A nanobody against an FMN-binding domain-containing protein

A tryptophan on a helix near the end of the target chain lies beside a methionine, a leucine and an aspartate, making a hydrophobic patch with a charged rim. The target is an FMN-binding domain-containing protein from the FCB group of bacteria, and the binder is a nanobody. All structures here are models, and whether a mutation strengthens or weakens binding is calculated, not measured. Numbering runs sequentially along each chain.

Target sequence: MTLALAVLLLTAQNPAAPPAKLVASIARLFGPGTRVDTLRVDTASVLRVSRADSLLGFAAVGNVLGKDQPITFLVAIDPADRLKDVDILVYREPYGGEVAYEPWRRQFRGKSAGDSLRVGKEIRSISGATISVHAVTRGVRRMLSDLTAWHQSGAIR

Starting nanobody: EVQLVESGGGLVQTGGSLRLSCTASGSTFIFLDMGWYRQVPGTQYELVAGIDLLGSTKYEDSVKGRFTISRDNAKNTLYLQMNSLKPEDTGMYYCAGIPGFRGPKSWGQGTQVTVSS

Structure prediction before any mutation:
Amino acid sequence: MTLALAVLLLTAQNPAAPPAKLVASIARLFGPGTRVDTLRVDTASVLRVSRADSLLGFAAVGNVLGKDQPITFLVAIDPADRLKDVDILVYREPYGGEVAYEPWRRQFRGKSAGDSLRVGKEIRSISGATISVHAVTRGVRRMLSDLTAWHQSGAIR
Amino acid sequence: EVQLVESGGGLVQTGGSLRLSCTASGSTFIFLDMGWYRQVPGTQYELVAGIDLLGSTKYEDSVKGRFTISRDNAKNTLYLQMNSLKPEDTGMYYCAGIPGFRGPKSWGQGTQVTVSS
């Protein structure tokens, strides 16, 4: 049993499985029992999230340069093109990781492409994380604008 | 920012097999959509096979059933298993990754595949 269990665990791993943090973020934001499909639009990959053929929203994985390393993050919107959340999937530097904290990220919830989404206006900075705050905020603003435009034009549906 | 290095090309007879590998440096591999492209002499680059970050695959019609794309996220490695090779498969094969939203594709240096009659 013990040895067979170890062998089964090794053979059950799926090396092409989606990143665990991405799966967890989608489940947290959209709930269980969702289907996720990849849509290609322009040069981007957009994740379409649905349940029982009803659209729950869209998500996309972005990267922005922090000080020296990329910050990998997720933007999720609802069917009305409002931000559901921004989630930090990978942070690679010793400082500035506070952008992953829920109190800072919650500032994005409910925002739309019509909002300014600028540090010092709608989005508060974090002392000691200024570079990362600006980078993520700019990346979110750009991705929200593109997702909204594609959804409104019918390029994603 | 992601660096891609291909290997596994070579000379093979018609009907033979090759396995191409592409190893990524950097920590973004598991979040990339990945693909194999080829340039047949005198032609444009064409997508041969793609695999997205969810593991879903697609293939050019001329290689369906013969080629298999796969990824090993723990090893930061993309593979192309090429079976039943034909002379028209001869070309330079490139690994490519899309490093995020609207980002430019990252390209490897290419590996030559030559299929003799």
């Amino acid at each position: 049993m013990t040895l067979a269990l170890a062998v089964l665990l090794l053979t059950a791993q799926n090396p092409a499985a989606p990143p665990a943090k991405l799966v967890a973020s989608i489940a947290r934001l959209f709930g269980p029992g969702t289907r996720v499909d990849t849509l290609r639009v322009d040069t981007a990959s957009v994740l379409r999230v649905s349940r029982a053929d009803s659209l729950l929203g869209f998500a996309a994985v972005g990267n922005v340069l922090g000080k020296d390393q990329p910050i990998t993050f997720l933007v999720a919107i609802d069917p009305a093109d409002r931000l559901k959340d921004v989630d930090i999937l990978v942070y690679r530097e010793p400082y500035g990781g506070e952008v992953a904290y829920e109190p800072w990220r919650r500032q994005f919830r409910g925002k739309s492409a019509g909002d300014s989404l600028r540090v010092g206006k709608e989005i508060r900075s974090i002392s000691g994380a200024t570079i990362s705050v600006h980078a993520v905020t700019r990346g979110v603003r750009r991705m929200l604008s593109d997702l909204t435009a594609w959804h409104q034009s019918g390029a994603i549906r | 920012e992601v660096q891609l290095v291909e290997s596994g090309g070579g000379l093979v007879q018609t009907g033979g097999s090759l396995r191409l590998s592409c190893t990524a440096s950097g920590s973004t591999f598991i979040f990339l959509d990945m693909g194999w492209y080829r340039q047949v002499p005198g032609t444009q680059y064409e997508l041969v096979a793609g695999i997205d970050l969810l593991g879903s695959t697609k293939y050019e019609d001329s290689v369906k059933g013969r080629f298999t794309i796969s990824r090993d996220n723990a090893k930061n490695t993309l593979y192309l298993q090429m079976n039943s090779l034909k002379p028209e498969d001869t070309g330079m094969y490139y690994c490519a990754g899309i490093p995020g939203f609207r980002g430019p594709k990252s390209w490897g240096q290419g590996t030559q595949v030559t299929v003799s009659s």

In the starting model, Phe101 of the binder's CDR3 loop lies against that tryptophan, Trp150, and against target Ala44, Ala60, Met143, Asp146 and Leu147. In CDR1, Phe31 covers target Pro19, Val61, Thr72, Leu89 and Val90. In CDR2, Leu54 meets target Pro18, Val36 and Leu47. Each step mutates the working design, the best nanobody so far, and is compared with it.

The first step puts alanine in place of Phe31 and aspartate in place of Pro99 in CDR3. Predicted affinity falls sharply, and the variant cannot be placed reliably. Alanine is probably too small to cover the largely nonpolar surface under the ring. Pro99 had no steady contact, but its replacement adds a charge and frees the backbone, so either mutation may contribute.

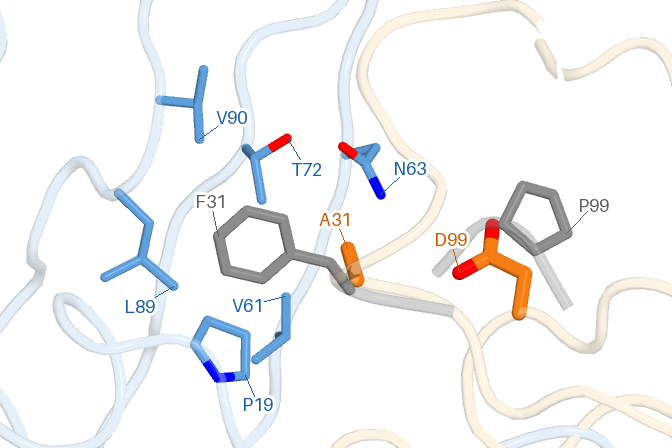
Ala31 and Asp99 laid onto the earlier pose near target Pro19, Val61, Asn63 and Leu89, with old side chains gray, new ones orange and target residues blue. Here and below, any dashes link polar atoms that lie close in one sampled model; only those that persist from model to model count as bonds in the text.

Phenylalanine in place of Ser27, arginine in place of Thr28, valine in place of Leu54 and tyrosine in place of Phe101 are together predicted to impair binding. No dependable pose emerges. Ser27 hydrogen-bonded to target Arg92, which a phenylalanine side chain cannot do, and Arg28 may bring a like charge near that same residue. Valine shortens a hydrophobic contact, while tyrosine adds a hydroxyl in mostly nonpolar surroundings.

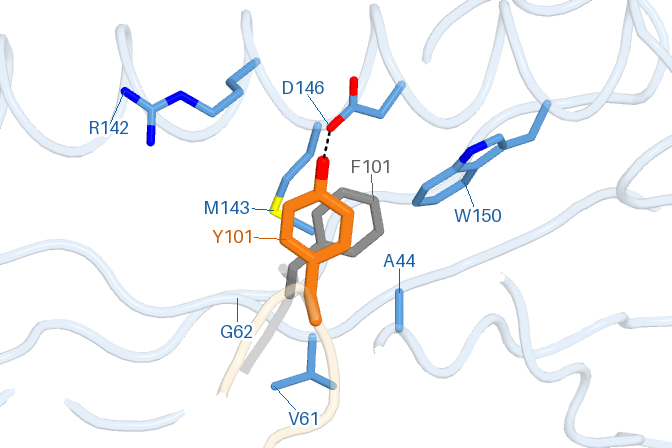
Tyrosine in place of Phe101, with target Ala44, Met143, Asp146 and Trp150.

The next step puts phenylalanine in place of each of Asp52, Leu53 and Leu54, and leucine in place of Pro99. Predicted affinity falls steeply, leaving the binding mode uncertain. Asp52 hydrogen-bonded to target Thr38, and Leu53 only brushed the surface. Three consecutive rings may be more than CDR2 can fit here.

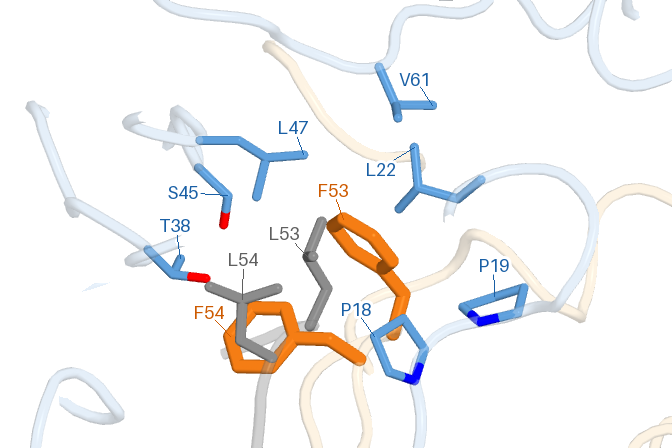
Phenylalanine in place of Leu53 and Leu54, with target Pro18, Leu22, Leu47 and Val61.

Valine in place of Leu53, with asparagine in place of Gly103 in CDR3, is predicted to impair binding severely. The model yields no trustworthy arrangement. Leu53 only grazed target Pro18, Pro19, Leu22 and Val61, and Gly103 had no steady partner, so the contacts explain little. Both mutations could alter loop shape.

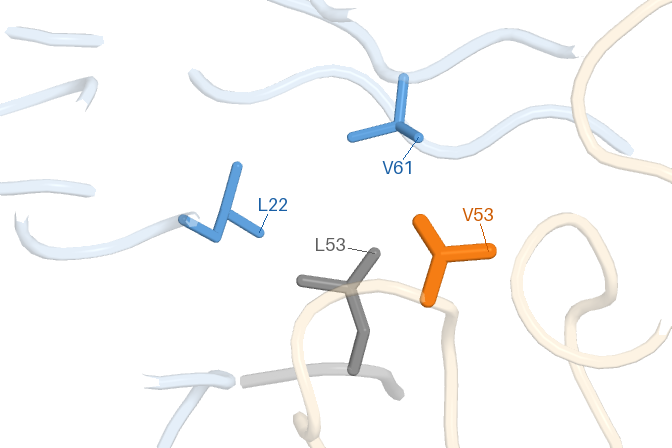
Valine in place of Leu53, with target Leu22 and Val61.

With tyrosine in place of Asp52, isoleucine in place of Leu54, arginine in place of Gly55 and leucine in place of Ile98, predicted affinity falls a long way. The pose is again unresolved. Gly55 sat just within reach of target Ala16, where arginine may lack room, and isoleucine branches nearer the backbone than leucine does. No single cause can be separated out.

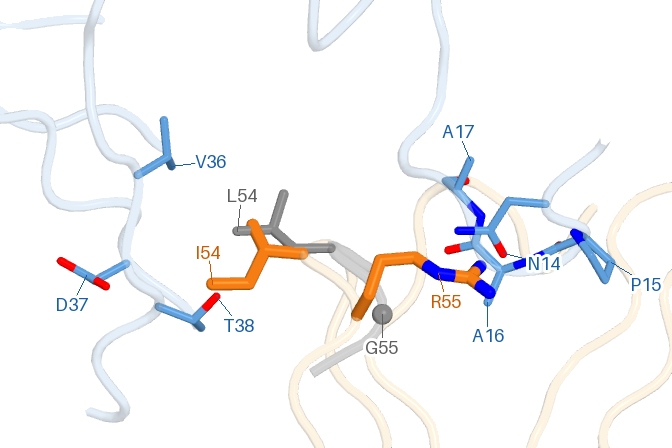
Ile54 and Arg55 laid onto the earlier pose, with target Ala16, Val36 and Thr38.

Tryptophan in place of Asp52 and methionine in place of Leu54 are predicted to improve binding. Trp52 trades the hydrogen bond to target Thr38 for packing against Thr38 and Arg40. Met54 keeps the leucine's partners and also reaches target Leu22, plausibly because its chain is longer and more flexible. Binder Leu53 settles against target Leu22 and Val61, although Ile30 loosens from target Pro19 and Phe31 from target Val61. The pair shares the credit, and this variant becomes the working design.

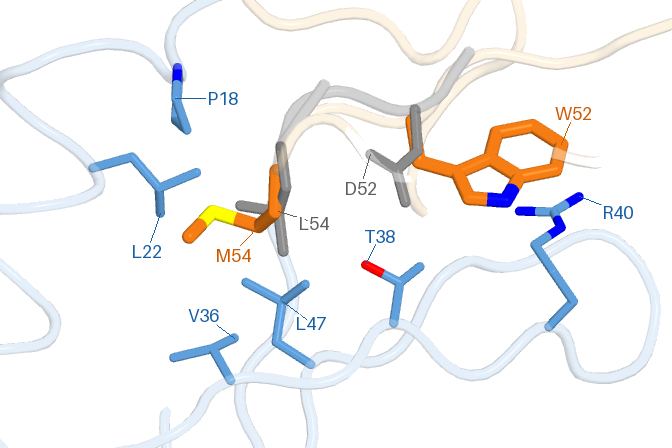
Tryptophan in place of Asp52 and methionine in place of Leu54, with target Leu22, Val36, Thr38, Arg40 and Leu47.

Isoleucine in place of Thr28, with leucine back in place of Met54, is predicted to impair binding. Ile28 adds target Asn63 to its contact with Pro70, but Leu54 falls short of target Leu22, and binder Arg102 loses a salt bridge to target Asp42. These losses seem to outweigh the gains, and the working design keeps Thr28 and Met54.

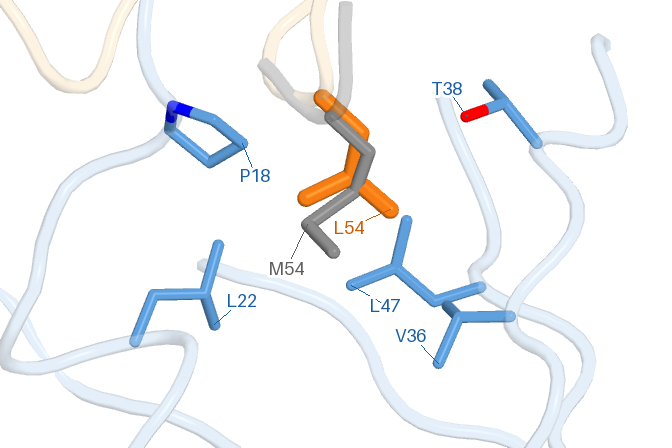
Leucine in place of Met54, with target Pro18, Leu22, Val36 and Leu47.

When tryptophan goes in place of Ile30 and tyrosine in place of Leu53, predicted affinity falls heavily. The variant finds no convincing position. Ile30 lay lightly against target Pro19, and Leu53 fitted against target Pro19, Leu22 and Val61. Two large rings near the same proline may crowd the interface.

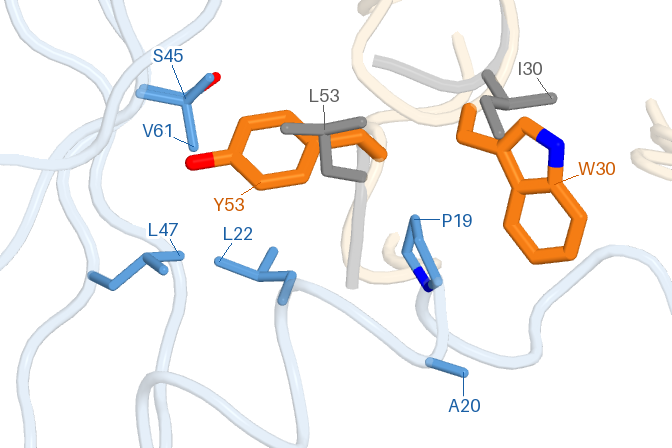
Tryptophan in place of Ile30 and tyrosine in place of Leu53, with target Pro19, Leu22 and Val61.

With asparagine in place of Ser56 in CDR2 and phenylalanine in place of Pro99, predicted affinity rises. The serine scarcely reached target Thr38, whereas the longer amide hydrogen-bonds to it. The proline only skimmed target Thr43, whereas Phe99 rests against target Asn63 and Pro70, and aromatic rings often pair well with proline. Binder Asn73 and Gly100 lose backbone hydrogen bonds to target Pro15 and Ser45, respectively. Both mutations are carried forward.

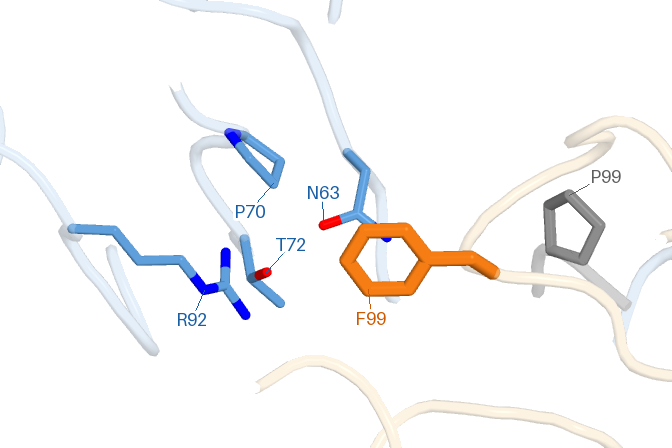
Phenylalanine in place of Pro99, with target Asn63 and Pro70.

Histidine in place of Asn56 and serine in place of Ile98 are predicted to impair binding greatly. His56 gives up the bond to target Thr38 and lies against target Leu3, while Ser98 hardly reaches target Thr43, on which the isoleucine rested. The whole nanobody shifts, pulling Phe31 off target Pro19 and Thr72, so the cost appears to spread beyond the mutated positions.

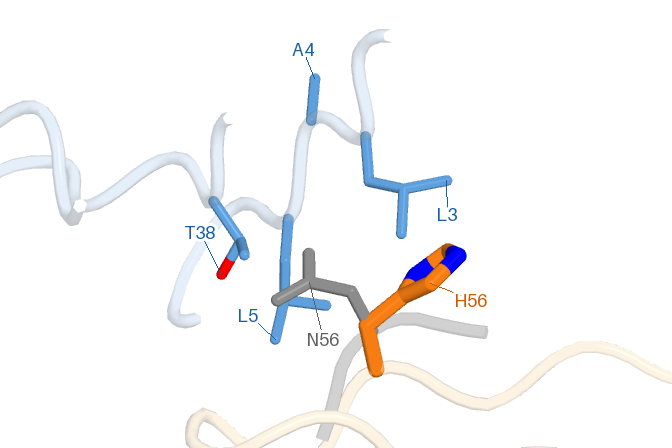
Histidine in place of Asn56, with target Leu3 and Thr38.

Another step puts tyrosine in place of Gly55, glutamine in place of Phe99, alanine in place of Gly100 and leucine in place of Phe101. Predicted affinity falls sharply, and no pose is well supported. CDR3 loses both the ring on target Pro70 and the ring beside target Trp150, a likely cost, though replacing two glycines may also strain the loops.

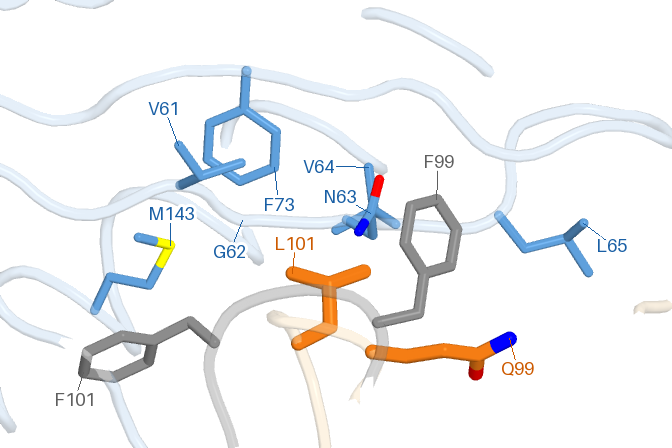
Gln99 and Leu101 laid onto the earlier pose, with target Val61, Asn63 and Met143.

Methionine in place of Leu53 and tyrosine in place of Arg102 are predicted to impair binding markedly. Met53 holds target Leu22 and Val61 but loses Pro19. Arg102 lay against target Trp150 and formed a salt bridge with Asp146. Tyr102 instead meets target Arg142 and Met143 and offers Asp146 only a neutral hydrogen bond, probably a poor substitute for the charge pair. Binder Phe99 also leaves target Pro70.

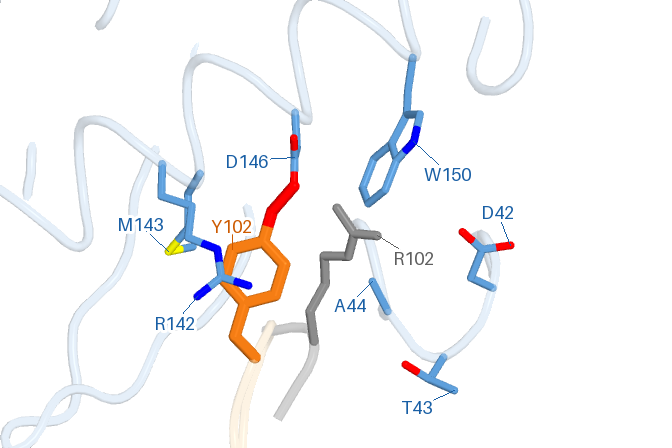
Tyrosine in place of Arg102, with target Arg142, Met143, Asp146 and Trp150.

With tryptophan in place of Phe99 and asparagine in place of Gly103, predicted affinity falls far. The placement becomes unreliable. Tryptophan may be too bulky for the spot at target Asn63 and Pro70. However, Asn103 has now accompanied two large losses, so CDR3 may depend on the flexibility of that glycine.

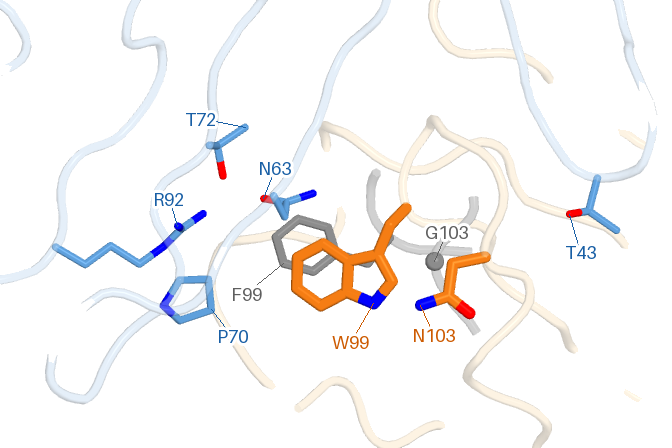
Tryptophan in place of Phe99 and asparagine in place of Gly103, with target Thr43, Asn63 and Pro70.

Valine in place of Ile30, leucine in place of Met54, threonine in place of Ile98 and valine in place of Phe99 are predicted to impair binding. Val30 and Val99 form backbone hydrogen bonds with target Asn63, but their predecessors' packing on target Pro19 and Pro70 is gone, and Thr98 only brushes target Thr43. The pose shifts, and Phe31 again leaves target Pro19 and Thr72. Here Leu54 keeps all the methionine's partners, so reach alone cannot explain the result.

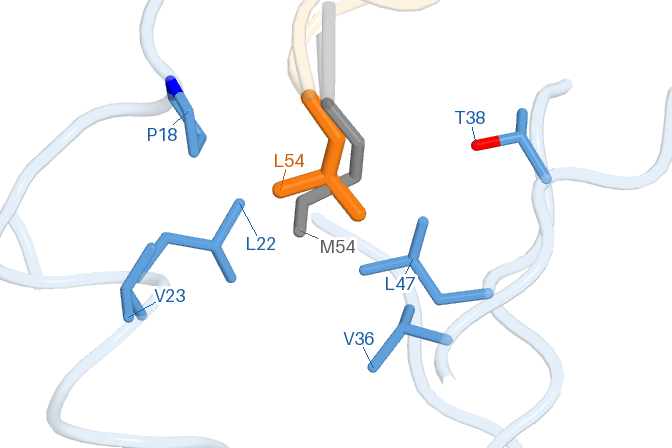
Leucine in place of Met54, with target Pro18, Leu22, Val36 and Leu47.

For proline in place of Ile51 and arginine in place of Gly55, predicted affinity falls steeply. The model cannot settle on a complex. Ile51 rested on target Ala16, and proline may distort the start of CDR2. Every variant replacing Gly55 has fared badly, which suggests little room there, although that position never changes alone.

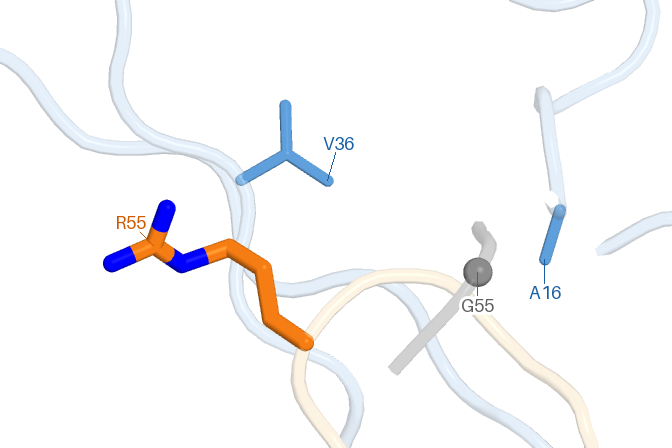
Arginine in place of Gly55, laid onto the earlier pose near target Ala16 and Val36.

Valine in place of Ile30, leucine in place of Met34, asparagine in place of Lys58 and threonine in place of Ile98 are predicted to improve binding. Val30 keeps the contact with target Pro19. Positions 34 and 58 have no steady contact before or after, and Thr98 lets go of target Thr43. In the binder's framework, Asp72 and Asn73 regain their hold on target Pro15, so the benefit may be indirect. Val30 and Thr98 also appeared in an earlier loss, which now points toward Leu54 or Val99 in that variant. All four mutations join the working design.

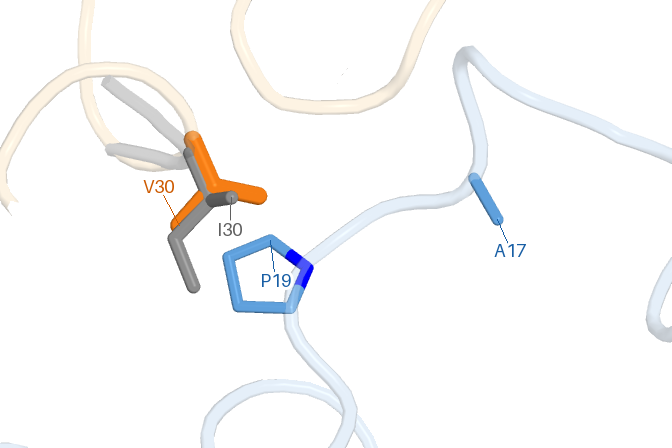
Valine in place of Ile30, with target Ala17 and Pro19.

This working design is the best overall, with a confidently modelled interface and predicted affinity far above that of the starting nanobody. It carries Val30, Leu34, Trp52, Met54, Asn56, Asn58, Thr98 and Phe99.

Final nanobody: EVQLVESGGGLVQTGGSLRLSCTASGSTFVFLDLGWYRQVPGTQYELVAGIWLMGNTNYEDSVKGRFTISRDNAKNTLYLQMNSLKPEDTGMYYCAGTFGFRGPKSWGQGTQVTVSS

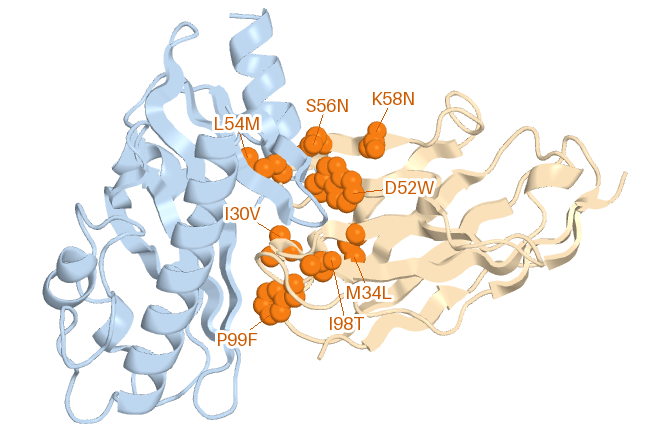
The final complex, with the target pale blue, the binder pale orange and side chains that differ from the start as orange spheres.

The predictions favor a binder that covers several hydrophobic patches with closely fitted side chains. Phenylalanine suits binder position 101 beside target Met143 and Trp150, position 31 over target Pro19, Leu89 and Val90, and position 99 on target Asn63 and Pro70. In CDR2 they favor tryptophan at 52 against target Thr38 and Arg40, leucine at 53 against target Leu22 and Val61, and methionine at 54 reaching target Pro18, Leu22, Val36 and Leu47.

Polar partners complete the modelled interface: binder Asp33 with target Arg40 and Ser45, binder Arg102 with target Asp42 and Asp146, binder Asn56 with target Thr38, and framework Asn73 with the target backbone at Pro15 and Ala17. The predictions disfavor large rings at binder positions 30 and 53, smaller side chains in place of the three phenylalanines, loss of the charge at 102, and replacement of Gly55 or Gly103. Because every step combines mutations, each of these preferences remains an inference.